A binder to this site on a conserved domain protein from Eubacteriales has to cover aromatic and small nonpolar side chains while accommodating the charged residues, mostly acidic, that share the same largely helical surface.

Target sequence: MYFSSEYADVQLWKGKSLLTWKKRATFDNYRAPATAALELIRQHGCDMVIDARNGFEDEKEDVEWGFAFLLPEMAKSGCRKVWFIMNEVNDIAEEMDMWTAEFLKYFEVGKVDDPEKIGD

Starting nanobody sequence: EVQLVESGGGLVQPGGSLRLSCAASGFTLQFYWMSWVRQAPGKGLEWIGRISVDGSTDYNPSLKSLVTISRDNSKNTLYLQMNSLRAEDTATYYCARHGGLSGYLDYWGQGTTVTVSS

Folding the sequences together gives this model.
Amino acid sequence: MYFSSEYADVQLWKGKSLLTWKKRATFDNYRAPATAALELIRQHGCDMVIDARNGFEDEKEDVEWGFAFLLPEMAKSGCRKVWFIMNEVNDIAEEMDMWTAEFLKYFEVGKVDDPEKIGD
Amino acid sequence: EVQLVESGGGLVQPGGSLRLSCAASGFTLQFYWMSWVRQAPGKGLEWIGRISVDGSTDYNPSLKSLVTISRDNSKNTLYLQMNSLRAEDTATYYCARHGGLSGYLDYWGQGTTVTVSS
Repeated sequence: MYFSSEYADVQLWKGKSLLTWKKRATFDNYRAPATAALELIRQHGCDMVIDARNGFEDEKEDVEWGFAFLLPEMAKSGCRKVWFIMNEVNDIAEEMDMWTAEFLKYFEVGKVDDPEKIGD
Repeated sequence: EVQLVESGGGLVQPGGSLRLSCAASGFTLQFYWMSWVRQAPGKGLEWIGRISVDGSTDYNPSLKSLVTISRDNSKNTLYLQMNSLRAEDTATYYCARHGGLSGYLDYWGQGTTVTVSS
């Protein structure tokens, strides 16, 4: 386990930076695990997995931070593909559509409902 | 509780230099864009500059040659270095946290007063 908090876990998993959301996070509680996931990408030059099965509506300021800083830094650090683990309800959420559209500017995007569907 | 505490103000002669500090508590400074802002007596607020999350800086063009913003993440502290000070630099200086992208400042310090006088 690279990073763990009440809100999220971050670990290297199948050679990827895995960010697992556990409950709604804002500001420091959001940005700290997201930054830890980026640090793993910087260290390994790897792809990312976001387990969003406990997905939540983000604070607008955290979305803006993610779009302006997190995603560009991931792309500069060698990330080429981002996987989302989600249930079908999350696929129609307006915010998930917005995040997907922004991720597609930088990355290939995969979506699965089971982590075992993500290969090495 | 989010707090920002400026210090290092005081009386300085024209041509002098001064470094202001902004101690942050209740949040991790390095995860936020941070700005310095000043207000001269009887004037409006004037934006001095910003440091972003990655450490890059952007300055008000009229002040760019006089100021440098830096931070020390281990001390959770933001700095403003000012050089070649002039009487018109007399003001109360504030540090402020950005809630999101530029233009929105959600927490401010109490300010520290700099007086430039011959």

Residues are numbered sequentially along each chain, not by an antibody scheme. All structures are predicted, and each mutation's effect is inferred from the computed interface rather than measured.

In the starting model, the binder's CDR1 residues Thr28, Phe31 and Tyr32 meet target Asp28, Arg31, Ala32 and Thr35. Binder Trp33, with Val53 and Asp54 of CDR2, covers the patch formed by target Trp65, Ala68 and Phe69, while CDR3 reaches target Arg31, Glu64 and Ala68. This sequence is the initial working design, the running best from which each variant is made and against which it is judged.

The first variant combines Tyr32Val, Gly100Glu and Tyr104Met. Binder Tyr32 hydrogen-bonds to the side chain and backbone of target Asp28 and rests against Arg31; in CDR3, Gly100 grazes target Glu61 and Glu64, and Tyr104 has no consistent partner. The combination is predicted to be deleterious, and no reliable binding pose emerges. Lost hydrogen bonds or a new carboxylate beside two glutamates could be responsible, but the effects cannot be separated.

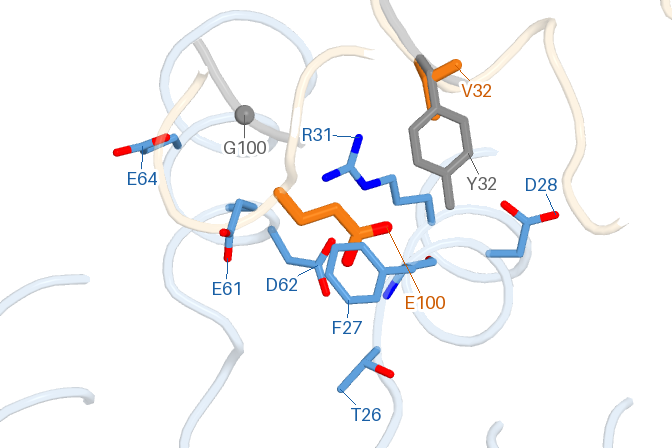
Gly100Glu and Tyr32Val are overlaid on the earlier pose near target Asp28, Arg31, Glu61 and Glu64, with old side chains gray, new ones orange and target residues blue. Here and below, any dashes link polar atoms that lie close in one sampled model; only those that persist from model to model count as bonds in the text.

Leu101Gly changes a CDR3 residue that lies against target Glu64 and Ala68 and makes a backbone hydrogen bond to the former. The variant underperforms in silico and cannot be placed with confidence. Glycine probably gives up useful nonpolar contact and loosens the loop.

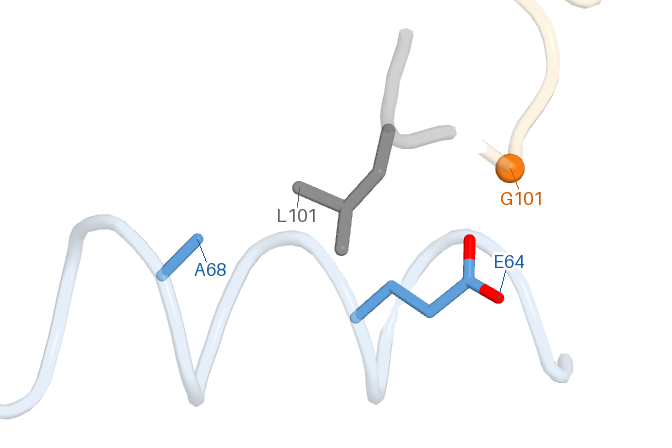
Leu101Gly is superimposed on the earlier pose beside target Glu64 and Ala68.

Phe31Tyr adds a hydroxyl to a CDR1 residue that contacts target Arg31, Ala32 and Thr35 and hydrogen-bonds to Arg31 through its backbone. The result is a poorer predicted binder. Its pose is uncertain, leaving no contacts to explain the cost of so small a change.

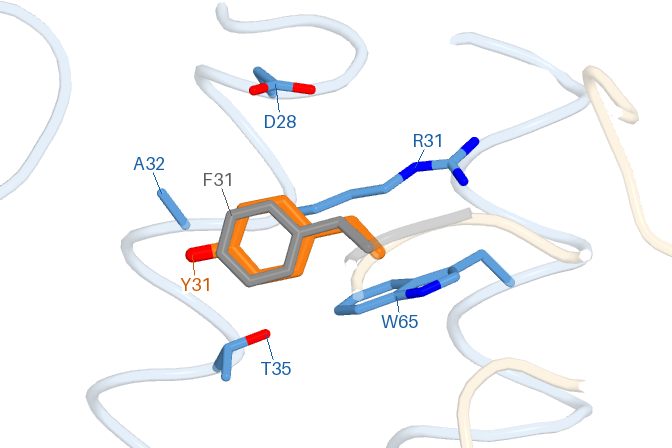
Phe31Tyr is shown with target Asp28, Arg31, Ala32, Thr35 and Trp65.

Trp33Leu, Ser52Met and Val53Leu are introduced together. Binder Trp33 sits against target Trp65, Ala68 and Phe69, binder Val53 touches that same phenylalanine, and Ser52 makes no regular contact. This set is predicted to be deleterious, with no dependable pose. Leucine may be unable to replace the broad indole surface, although either CDR2 mutation could contribute.

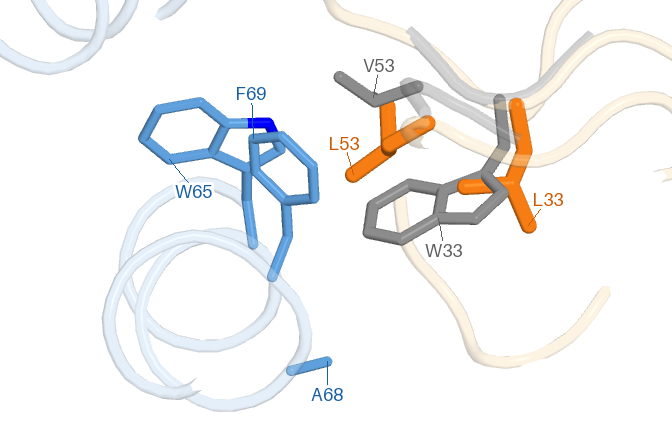
Val53Leu and Trp33Leu appear beside target Trp65, Ala68 and Phe69.

Another variant joins Phe31Tyr to Asp54Gly and Tyr104Pro. Binder Phe31 lies on target Arg31, Ala32 and Thr35; binder Asp54 touches target Phe69 close to the like-charged Glu73; and binder Tyr104 has no stable contact. The variant is a far better predicted binder and becomes the working design, with all three mutations carried forward.

Binder Tyr31 keeps the earlier contacts, adding packing against target Asp28 and a backbone hydrogen bond to Trp65. Gly54 only brushes target Phe69, and Pro104 has no regular partner. Removing the aspartate plausibly relieves charge repulsion, and proline may restrain CDR3. Because Phe31Tyr alone underperforms, the gain appears to need at least one of its companions, but no single mutation can be credited.

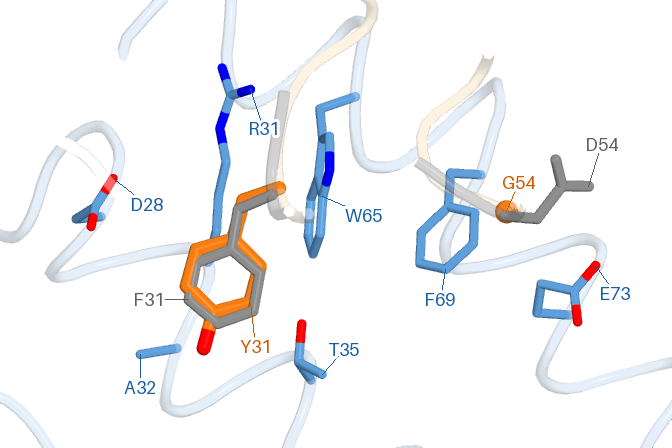
Phe31Tyr and Asp54Gly are shown with target Asp28, Arg31, Trp65, Phe69 and Glu73.

Gly100Arg places a positive charge where the binder's glycine lightly touches target Glu61 and Glu64. It is predicted to be strongly deleterious, and the complex has no reliable pose. Although the charges are complementary, the loop may lack room for a side chain here or need a backbone shape that favors glycine.

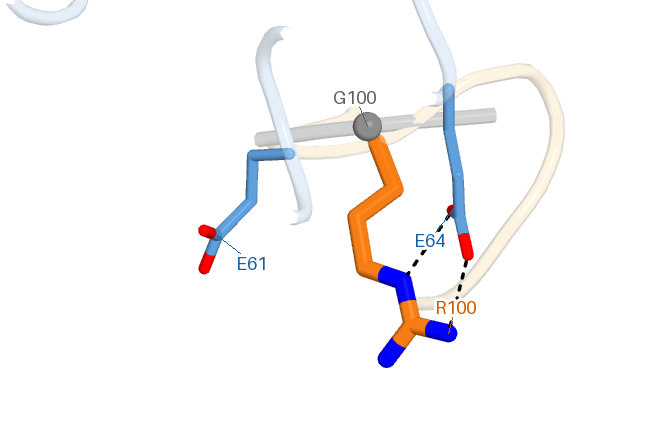
Gly100Arg appears beside target Glu61 and Glu64.

Tyr32Arg replaces a binder residue that now rests against target Phe27, Asp28 and Arg31 and retains its hydrogen bonds to Asp28. The variant underperforms by a wide margin in silico, without a well-defined pose. Arginine could in principle pair with aspartate, but its flexible chain probably cannot reproduce the fit of a rigid ring tipped by a hydroxyl.

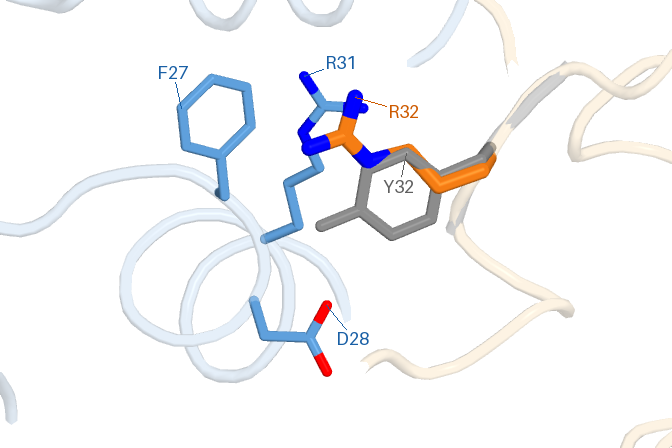
Tyr32Arg is laid onto the earlier pose with target Phe27, Asp28 and Arg31.

Phe27His, Val53Trp and Leu101Arg alter all three CDRs. Binder Phe27 skims target Asp28, while binder Val53 and Leu101 contact target Phe69 and Ala68, respectively. A much poorer predicted binder results, and its placement is unresolved. Crowding by tryptophan or a charge against the nonpolar patch are possible causes, neither tested alone.

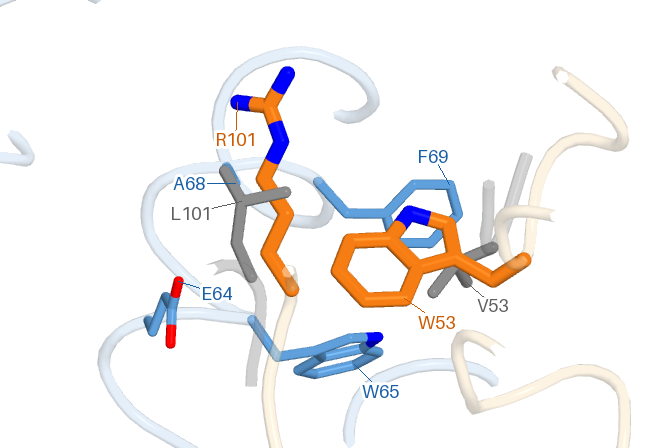
Val53Trp and Leu101Arg are drawn with target Glu64, Trp65, Ala68 and Phe69.

The next variant carries Phe27Lys, Trp33Ile and Gly54Tyr. Binder Phe27 and Gly54 make only marginal contact with target Asp28 and Phe69, respectively, whereas binder Trp33 spans target Trp65, Ala68 and Phe69. Together the mutations are predicted to be highly deleterious, and no trustworthy pose is found. As with Trp33Leu, loss of the indole is a plausible cause, confounded by the accompanying mutations.

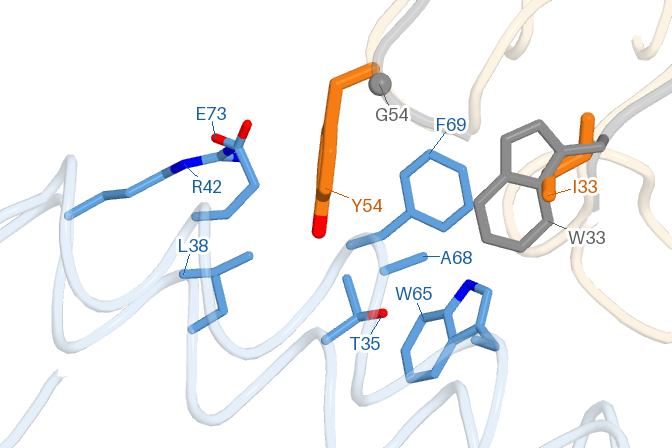
Gly54Tyr and Trp33Ile are shown among target residues including Trp65, Ala68, Phe69 and Glu73.

Gly99Tyr adds a ring to a CDR3 residue whose backbone hydrogen-bonds to target Arg31. In silico, it underperforms the working design. The hydrogen bond persists and the tyrosine gains contact with target Glu61, so the contacts do not explain the loss. Accommodating the large ring may strain the loop.

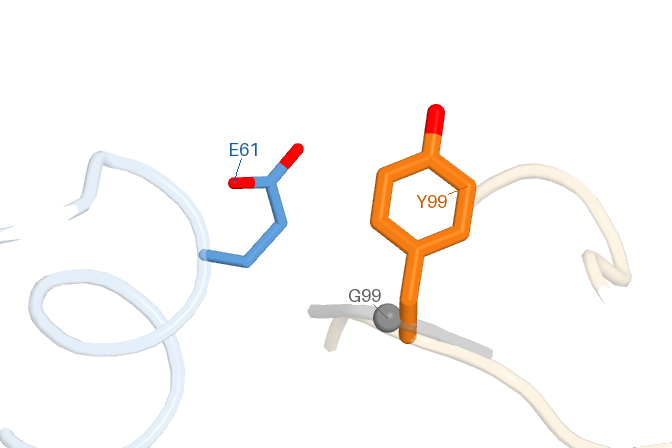
Gly99Tyr appears next to target Glu61.

Tyr32Phe removes only the hydroxyl from the binder residue that hydrogen-bonds to target Asp28 and also leans on target Phe27 and Arg31. The predicted effect is strongly deleterious, and the pose becomes uncertain. Since the ring is retained, this points to the hydroxyl and its hydrogen bonds as an important anchor.

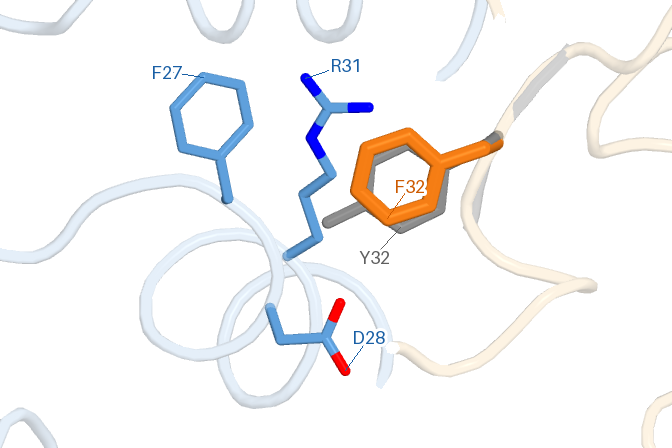
Tyr32Phe is overlaid on the earlier pose near target Phe27, Asp28 and Arg31.

Tyr32Asn substitutes a small amide for the same tyrosine, the partner of target Phe27, Asp28 and Arg31. This variant is a far poorer predicted binder, with no credible pose. Asparagine can donate hydrogen bonds but is probably too short, suggesting that the position needs both the reach of the ring and its polar tip.

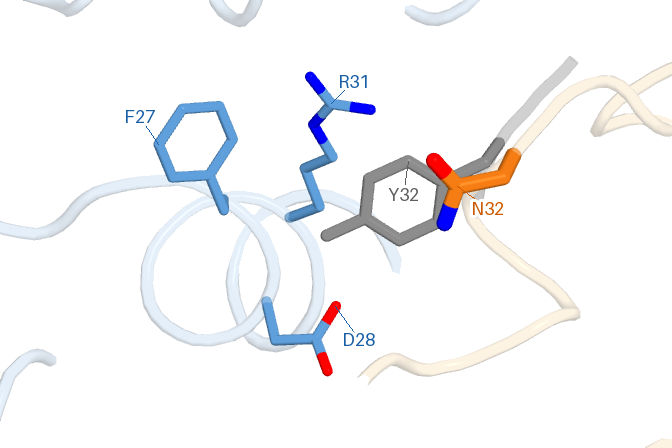
Tyr32Asn is shown with target Phe27, Asp28 and Arg31.

Gly103Asp introduces a carboxylate at a CDR3 position in slight contact with target Glu64. The mutation is predicted to be beneficial and joins the working design. The aspartate has no persistent target contact in this model, so direct interactions do not account for the gain. Replacing glycine may narrow the range of loop conformations.

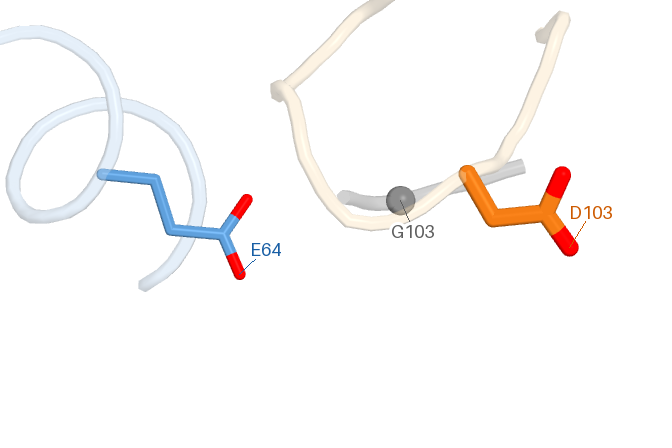
Gly103Asp appears with target Glu64.

Gly54His restores a side chain where CDR2 just reaches target Phe69. The variant falls far short of the working design in silico, even though histidine lies against target Phe69 and Glu73 and hydrogen-bonds to the latter. These added contacts leave the loss unexplained. The turn may favor glycine's backbone freedom, which would also fit the combined variants containing Asp54Gly and Gly54Tyr.

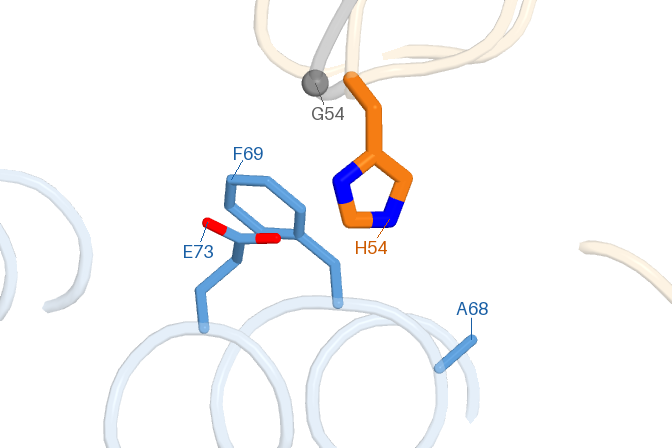
Gly54His is drawn beside target Ala68, Phe69 and Glu73.

Phe27Asn, Tyr31Asp and Gly100Tyr are tested as a group. Binder Tyr31 engages target Asp28, Arg31, Ala32, Thr35 and Trp65; binder Phe27 grazes target Asp28, as binder Gly100 does target Glu61 and Glu64. The group is predicted to be strongly deleterious and yields no reliable pose. Aspartate at position 31 would sacrifice aromatic packing and bring a like charge toward target Asp28, though the other mutations may matter as much.

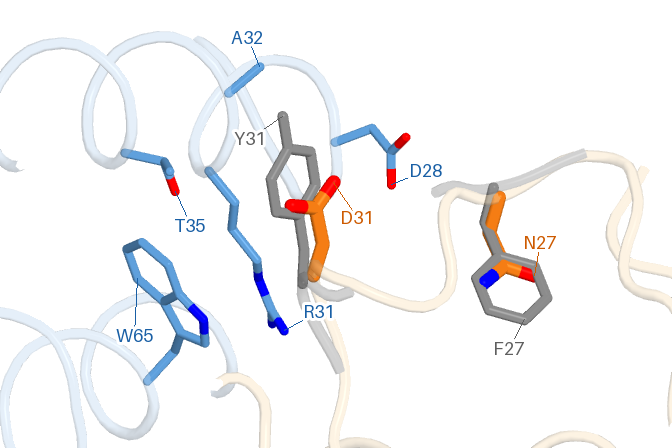
Tyr31Asp and Phe27Asn are superimposed on the earlier pose with target Asp28, Arg31, Ala32, Thr35 and Trp65.

Gly99Pro constrains the CDR3 backbone at the residue that hydrogen-bonds to target Arg31. This variant outperforms the working design in silico and replaces it. Proline preserves the bond and adds contact with target Glu61. Tyrosine does the same yet underperforms, so the benefit more likely comes from proline's compactness and rigidity. Elsewhere in this model, binder Ser102 hydrogen-bonds to target Glu64, and binder Asp103 forms a salt bridge with target Lys60 while lying near Glu61 and Glu64.

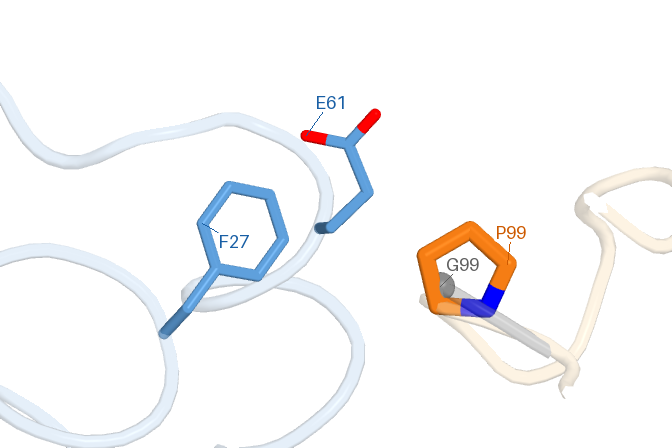
Gly99Pro is shown with target Phe27 and Glu61.

Gly100Tyr, now on its own, replaces the binder glycine that skims target Glu61 and Glu64. It gives a much poorer predicted binder. The tyrosine packs against and hydrogen-bonds to target Glu64, but binder Ser102 loses its hydrogen bond to that residue. Binder Asp103 loses its salt bridge to target Lys60, along with its unfavorable proximity to Glu64. A bulky side chain here probably displaces the rest of the loop, consistent with the result for Gly100Arg.

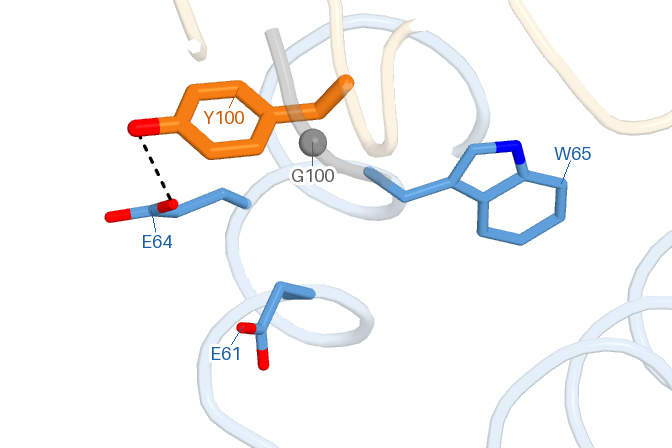
Gly100Tyr appears beside target Glu61, Glu64 and Trp65.

The best design overall carries Phe31Tyr, Asp54Gly, Gly99Pro, Gly103Asp and Tyr104Pro. It is a far better predicted binder than the starting nanobody, although its interface is modelled with only moderate confidence.

Final sequence: EVQLVESGGGLVQPGGSLRLSCAASGFTLQYYWMSWVRQAPGKGLEWIGRISVGGSTDYNPSLKSLVTISRDNSKNTLYLQMNSLRAEDTATYYCARHPGLSDPLDYWGQGTTVTVSS

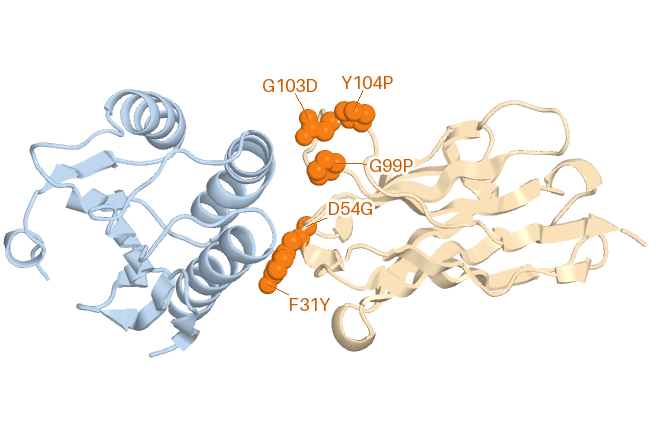
The whole final complex is shown with the target pale blue, the binder pale orange and side chains that differ from the start as orange spheres.

For this target, the predictions favor a binder anchored through CDR1. Binder Thr28 and Tyr32 hydrogen-bond to target Asp28, and tyrosine at 32 is the clearest preference, since phenylalanine, asparagine and arginine are each predicted to be strongly deleterious. An aromatic ring at binder position 31 covers target Arg31, Ala32 and Thr35, with tyrosine favored only alongside the mutations at 54 and 104. The target's Trp65, Ala68 and Phe69 patch is best matched by the binder's nonpolar Trp33, Val53 and Leu101, though only the leucine is tested individually.

Around these anchors, the predictions favor compact residues that appear to set loop shape: glycine at binder positions 54 and 100, proline at 99 and, less certainly, proline at 104. Binder Ser102 and Asp103 supply short polar partners for target Glu64 and Lys60. The changes to avoid are trimming the anchoring side chains and adding bulky ones at 54, 99 or 100, even where they offer a complementary charge or an extra hydrogen bond.